Antibody variants against the Escherichia coli protein DaaF

The target was the F1845 fimbrial adhesin operon regulatory protein DaaF: MKINKLTLNERKNDILSYFGEINAPCRTSEVAEHLGVSAYQARHYLQCLEKEGKIKRSPVRRGASTLWEISSIPP

The starting binder was an antibody Fv (heavy chain H:, light chain L:, each numbered sequentially, with target residues left unprefixed): VH: EVQLVQSGAEVKKPGSSVKVSCKASGGTYNAYSISWVRQAPGQGLEWMGAIGSITKIANYAQKFQGRVTITADESTSTAYMELSSLRSEDTAVYYCARKEWYTYALEYWGQGTLVTVSS VL: NFMLTQPHSVSESPGKTVTISCTRSSGSDWGYYLQWYQQRPGSAPTTVIYEGNKRSSGVPDRFSGSIDSSSNSASLTISGLKTEDEADYYCQSIEVTDKVWVFGGGTKLTVL

Predicted complex (target, then binder):
């Protein structure tokens, strides 16, 4: 029996839709919960998307956890 | 261009519920969210909550937690806001507003729906 | 968790400059993403400034925004005031932890 196996691209697109809908920057753990994956796996996907220029780390106050947000350029 | 069209004005009695619709047309297939914002006569804007168009994840302002339910039907591109246990102070214009994927701003606004709560 | 405080009203003459403030009343979880909306009587709001200092499409460059994170405050500045700028102005920000949005109380701008 296998748990849902999404391709790397399907998981990246899921993350992008999630960030496009959410009203605030998100922690890695929130993305992990959304995808149903480990925080380590979620961070990996987020770093891939960051490298592609699609996700960025949001500005945060000192001491805050890393927050992620969509890297937006208005159409 | 995105357009948001809301359902018509309503007159309600205290203790009842109201459900306002917000139909989106135009625009892209990208993810977005619909916020509900109300404005009592002569008063300011008050954010009630929002819902994601695809994920259906809803967030609510603490003041409305337990009284408001926001839902969305992706197949009809329509969001709904239901407010229960109405009181006279819930008399307001209720706006839906849409956040696109690339911004945190409410870029598109519906025309507003007046809900009057009176006995 | 926090409130955004704006002056109730401001007024200034055509051609002059006005600044509308937006100050966080308490807490340390100030969101860095702040919007300004304009609402003319009888109309829905429209976005003027997003993400602190970016103008929405079609907004003249005489509208500008700034954020001072050290004082938990933001400003909307309108130079070269025109009579059509007379409206209510709202700031709005994000409480990032709970993902809730907060509007300021609004400022009525009179151009006279």

All structures and outcomes were computed rather than measured, with the effect of each substitution inferred from how a predictive model rated the interface.

1. The first substitution was W to Q at position H:101, in CDR-H3, where the tryptophan rested against G20 and I70 of the target. The variant was predicted to be a poorer binder than the starting design, which remained the current lead. Glutamine still reached both residues and added a hydrogen bond to the backbone of L16, while neighbouring H:Y102 shifted from P75 to I70. In this setting, the new polar contact apparently did not make up for the broad surface of the indole ring.

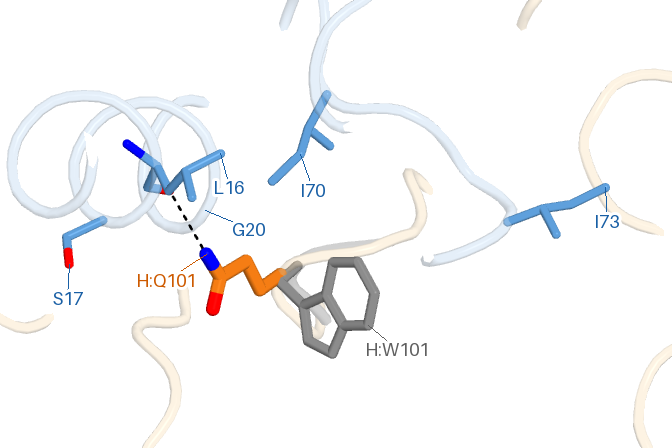
W to Q at position H:101, with the old side chain in gray, the new one in orange, and target residues including L16, G20 and I70 in blue. In every panel, a dashed line is a polar contact in that particular model; the discussion ignores those that don't recur across predictions.

2. In CDR-H2, I to L at position H:57 altered a side chain that lay against target Y18. In predicted binding, the comparison with the current lead was a tie, and isoleucine was retained. Leucine only grazed Y18 and H34, while H:S33 and H:S53 gained hydrogen bonds to E21. Either the close fit against Y18 contributed little or these gains offset its loosening.

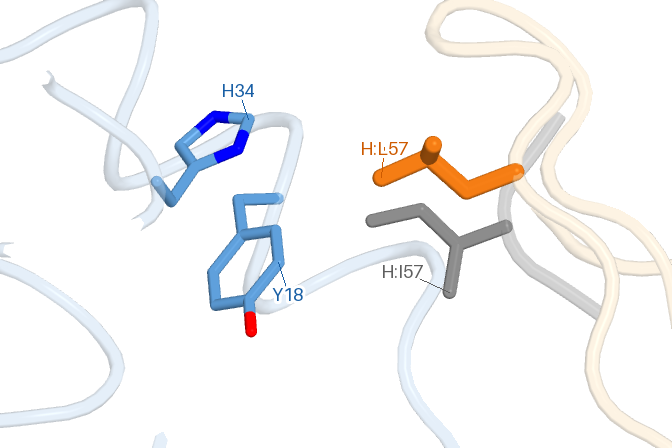
I to L at position H:57, with target Y18 and H34.

3. The substitution K to R at position L:99, in CDR-L3, replaced a lysine that touched A24, donated a hydrogen bond to the P25 backbone and formed a salt bridge with E30. Predicted affinity slipped, and the current lead stood. Arginine kept all of these interactions but brought its positive charge near target R62. Elsewhere, H:A31 lost contact with G20 and E21, and H:S33 lost its hydrogen bond to N23. Repulsion from R62, the heavy-chain losses or both may have been responsible.

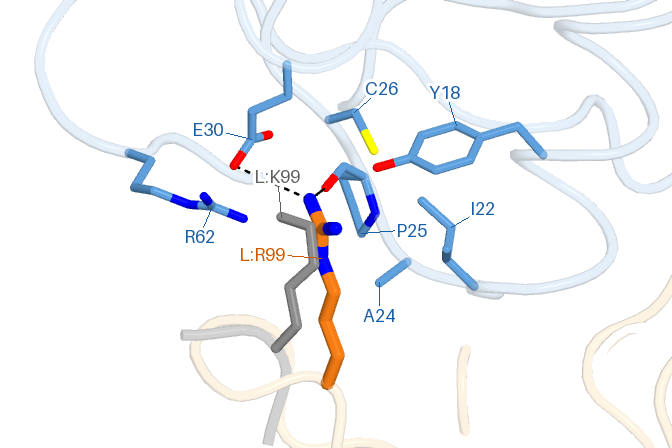
K to R at position L:99, with target A24, P25, E30 and R62.

4. The substitution Y to V at position L:50 changed a framework residue that had no consistent contact with the target. Modelled recognition continued essentially unaltered, and the variant was set aside. Valine likewise failed to engage the target. Some surrounding contacts were exchanged, with H:N59 gaining a hydrogen bond to N23 and L:K99 losing its bond to P25, but the interface did not seem to depend on the aromatic ring.

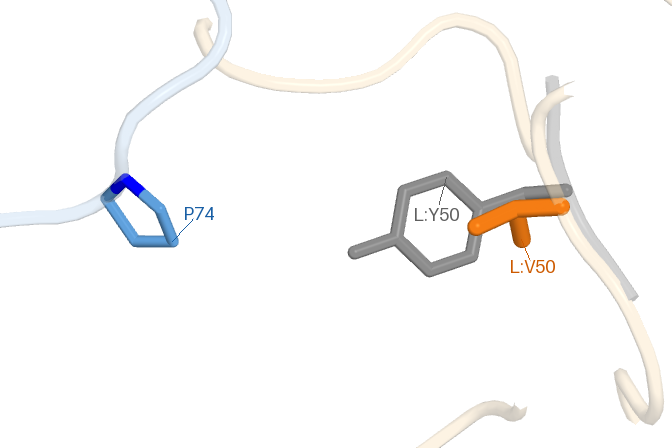
Y to V at position L:50, with target P74.

5. In CDR-H1, A to G at position H:31 removed the methyl group of a residue that sat against S17, G20 and E21 on a target helix. Binding was tentatively predicted to be unchanged, and the current lead kept its alanine. Glycine made only glancing contact with G20 and E21, while the backbone of H:S53 gained a hydrogen bond to E21. The methyl group was probably a minor part of the hold on this helix.

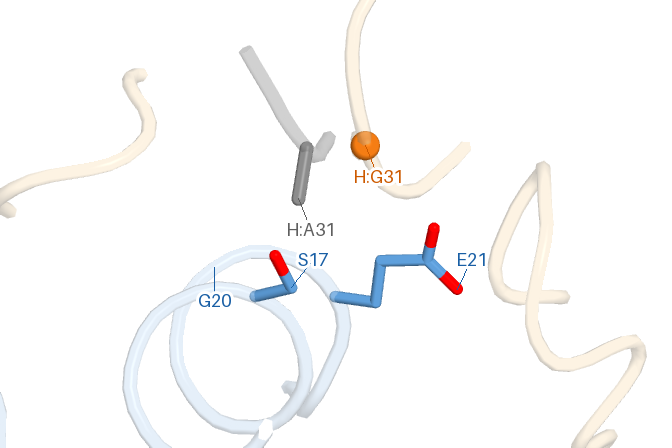
A to G at position H:31, with target S17, G20 and E21.

6. The next variant carried K to R at position H:99, in CDR-H3, where lysine donated a hydrogen bond to the backbone of G20. The substitution made the binder superior to the current lead in predicted binding, and it was carried forward. Arginine bonded to the backbones of F19, G20 and I22 and also to N23, and a backbone-to-backbone bond appeared between H:S33 and G20. The target passes from helix into loop here, an arrangement that tends to leave carbonyl oxygens exposed. A guanidinium group spreads its donors over a wider span than the lysine amine, which plausibly helped in this design.

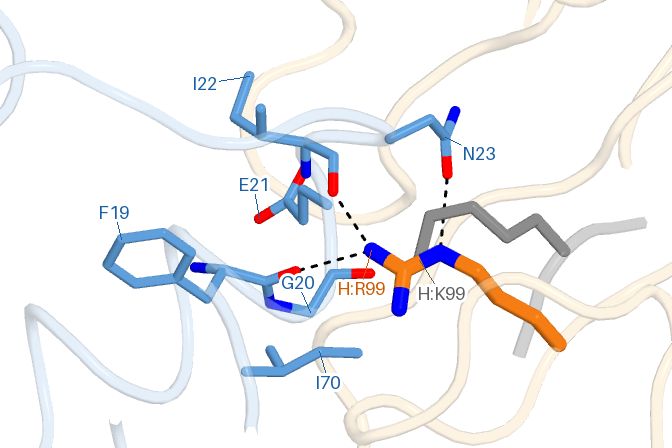
K to R at position H:99, with target F19, G20, I22 and N23.

7. With H:R99 in place, W to K at position H:101 replaced a tryptophan that now lay against L16 and I70. The variant was predicted to bind on a par with the current lead and was not adopted. Lysine merely brushed I70, and H:R99 lost its hydrogen bond to N23. The contacts did not explain why this was tolerated when glutamine had not been. The remaining backbone bonds of H:R99 may have made the indole less important, but both the replacement and its background differed.

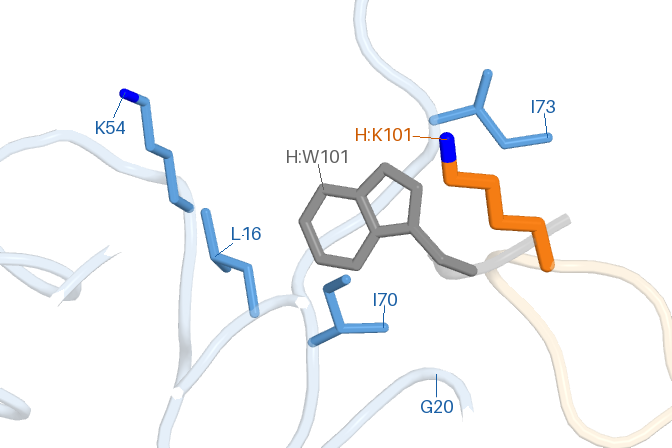
W to K at position H:101, with target L16, G20 and I70.

8. The substitution R to N at position H:99 removed the arginine that bonded to F19, G20, I22 and N23. In computed binding, the advantage went to the current lead, which was kept. Asparagine rested against N23 without any of the backbone bonds, and H:S33 lost its contacts with G20, E21 and N23. Although an amide can donate hydrogen bonds, this uncharged side chain was probably too short to reach the end of the helix.

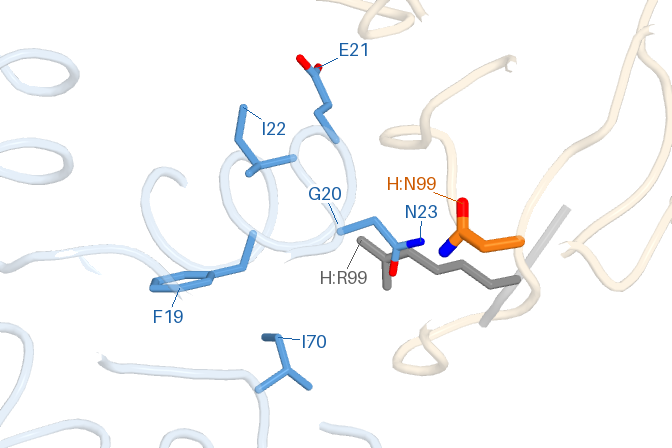
R to N at position H:99, with target F19, G20, I22 and N23.

9. The substitution K to R at position L:99 was made again, now alongside H:R99. Here the lysine touched I22 and A24, bonded to the P25 backbone and paired with E30. Predicted affinity was preserved, and the current lead did not change. Arginine lost the P25 bond but kept the packing and the salt bridge, and L:D29 gained a salt bridge with R61. This time the arginine made no close approach to R62, which may explain why the earlier penalty did not recur.

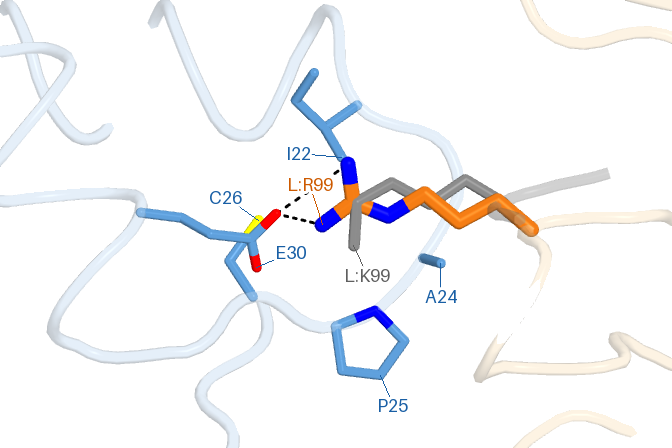
K to R at position L:99, with target I22, A24, P25 and E30.

10. With R to S at position H:99, a small hydroxyl-bearing residue replaced the arginine that engaged N23 and the backbones of F19, G20 and I22. Modelled recognition deteriorated sharply, and the variant was dropped. Serine scarcely reached N23, H:A31 came away from S17 and E21, and H:S33 lost its backbone bond with G20. Together with the asparagine result, this suggested that the site needed a long, positively charged donor, and that removing it also loosened the neighbouring CDR-H1 contacts.

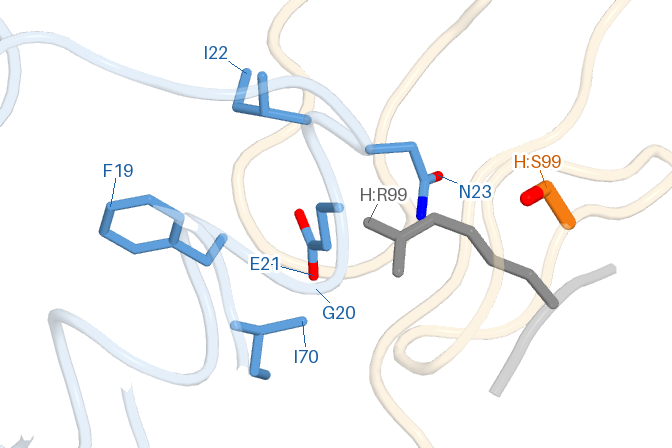
R to S at position H:99, with target F19, G20, I22 and N23.

11. The substitution K to M at position L:99 put a neutral side chain of similar size in place of the lysine that contacted I22, A24, P25 and E30. Predicted binding was greatly reduced, so the current lead kept its lysine. Methionine touched only A24, with neither the P25 hydrogen bond nor the E30 salt bridge, and H:R99 also lost its bond to N23. Since arginine had given up the P25 bond without evident cost in variant 9, the missing charge opposite E30 was the likeliest cause.

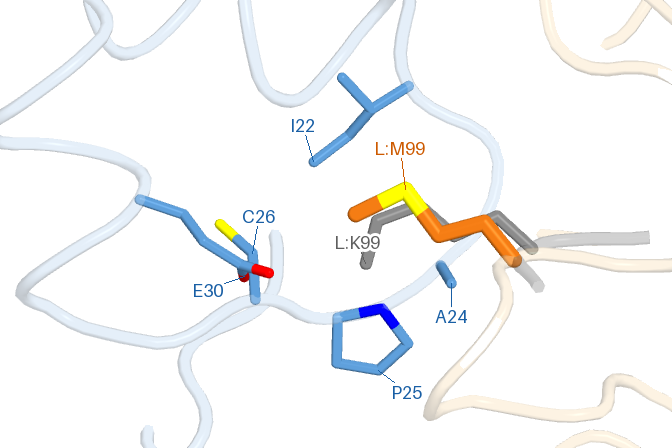
K to M at position L:99, with target I22, A24, P25 and E30.

12. In CDR-L1, W to Y at position L:30 changed an aromatic residue that made no lasting contact with the target. The variant was predicted to be a slightly superior binder and became the current lead. Tyrosine did not engage the target either. Nearby, L:Y32 gained a hydrogen bond to E69, although L:E51 came close to that same negative charge and L:D29 lost contact with V60. These mixed changes gave no clear explanation, and the small gain may have reflected an indirect adjustment of the loop.

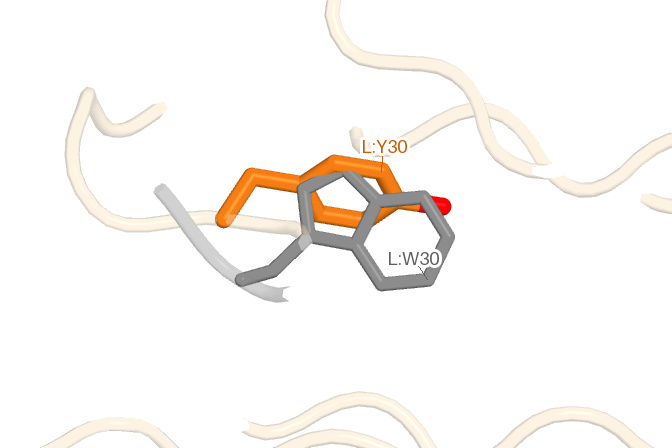
W to Y at position L:30, with no target residue near enough to be shown.

13. The substitution I to K at position H:57 introduced a charge where isoleucine now only skimmed Y18 and I22. The variant was expected to bind about as well as the current lead, which stayed in place. Lysine found no regular partner on the target, and contacts elsewhere were both gained and lost. As with leucine, the result suggested a peripheral position at which side-chain identity mattered little.

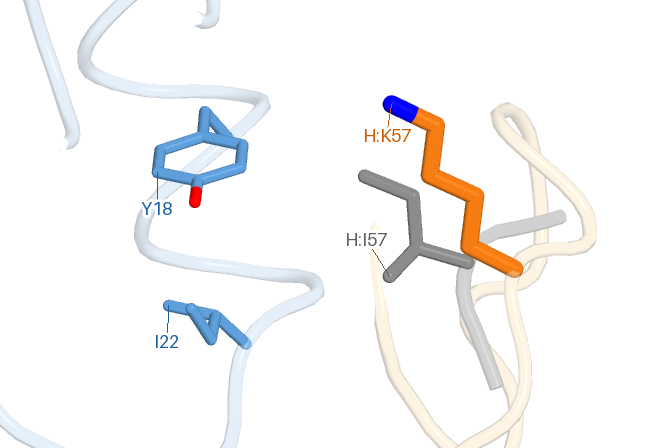
I to K at position H:57, with target Y18 and I22.

14. In CDR-L3, W to F at position L:101 replaced a tryptophan that lay against N23 and formed a hydrogen bond with its backbone. In predicted binding, the advantage went to the variant, which became the current lead. Phenylalanine, which has no side-chain donor, kept only the packing against N23. Meanwhile, L:Y33 gained contact with V60 and E69, and H:Y102 with I70, although H:Y104 and L:Y32 lost contacts with E69. The smaller ring may have let the surrounding loops settle more favorably, outweighing the lost bond.

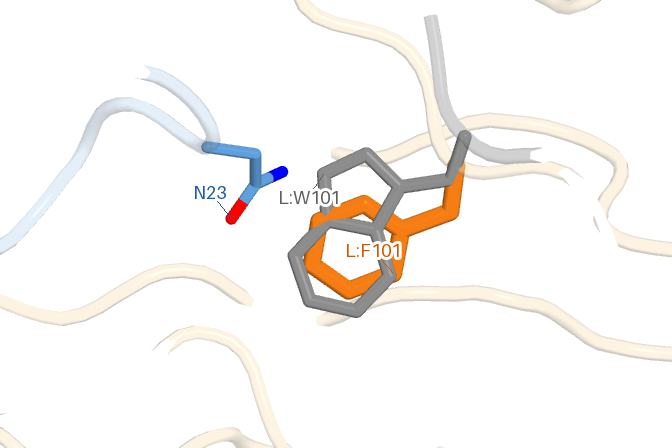
W to F at position L:101, with target N23.

15. The substitution R to K at position H:99 restored the starting residue, now alongside L:Y30 and L:F101, where arginine had still bonded to F19, G20, I22 and N23. Computed affinity was preserved, and the current lead kept its arginine. Lysine bonded only to the G20 backbone, while H:A31 gained contact with G20, and H:S33 and H:S53 gained hydrogen bonds to E21. These may have compensated, and the advantage of arginine in variant 6 apparently depended on the rest of the design.

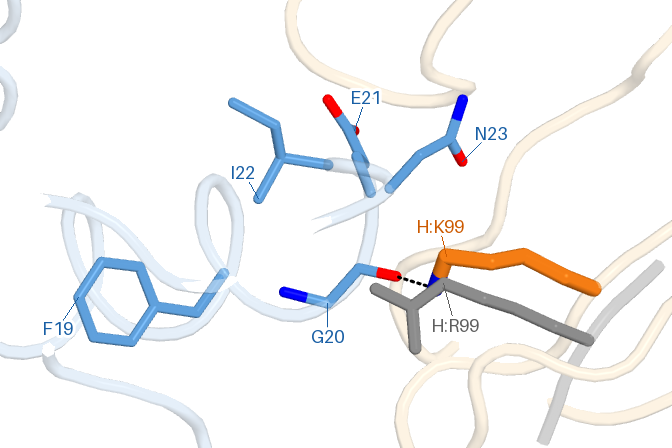
R to K at position H:99, with target F19, G20, E21, I22 and N23.

The best design overall was variant 14, which combined K to R at position H:99, W to Y at position L:30 and W to F at position L:101. It was predicted to bind far better than the starting design, although its interface was modelled with only moderate confidence.

Its sequence was: VH: EVQLVQSGAEVKKPGSSVKVSCKASGGTYNAYSISWVRQAPGQGLEWMGAIGSITKIANYAQKFQGRVTITADESTSTAYMELSSLRSEDTAVYYCARREWYTYALEYWGQGTLVTVSS VL: NFMLTQPHSVSESPGKTVTISCTRSSGSDYGYYLQWYQQRPGSAPTTVIYEGNKRSSGVPDRFSGSIDSSSNSASLTISGLKTEDEADYYCQSIEVTDKVFVFGGGTKLTVL

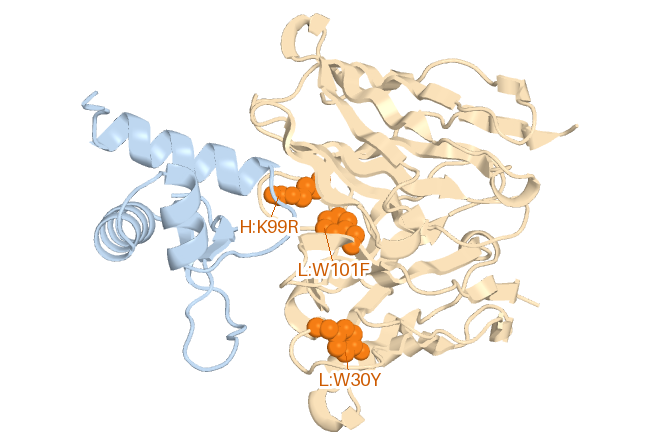
The whole final complex, with the target in pale blue, the binder in pale orange and the side chains that differ from the start as orange spheres.

Against this target, the predictions favored a long, positively charged side chain at each of two positions. At H:99, it donated hydrogen bonds to the backbone around G20, with arginine better than or level with lysine depending on the background. At L:99, it paired with E30, and lysine was the safer choice, since arginine at best matched it. Short neutral residues at H:99 and loss of the charge at L:99 were the clearest things to avoid.

Around these anchors, the predictions favored phenylalanine over tryptophan at L:101, against N23, and slightly favored tyrosine at L:30, outside the direct contacts. Tryptophan at H:101 covered L16, G20 and I70, where glutamine was disfavored in one background and lysine tolerated in another. Positions H:31, H:57 and L:50 accepted the substitutions tried without benefit. The final model also placed H:T55 against E21, H:Y104 along N23 to P25, and L:Y33 against P25, S58, V60 and E69, but these residues were never varied, so their side-chain preferences remained untested.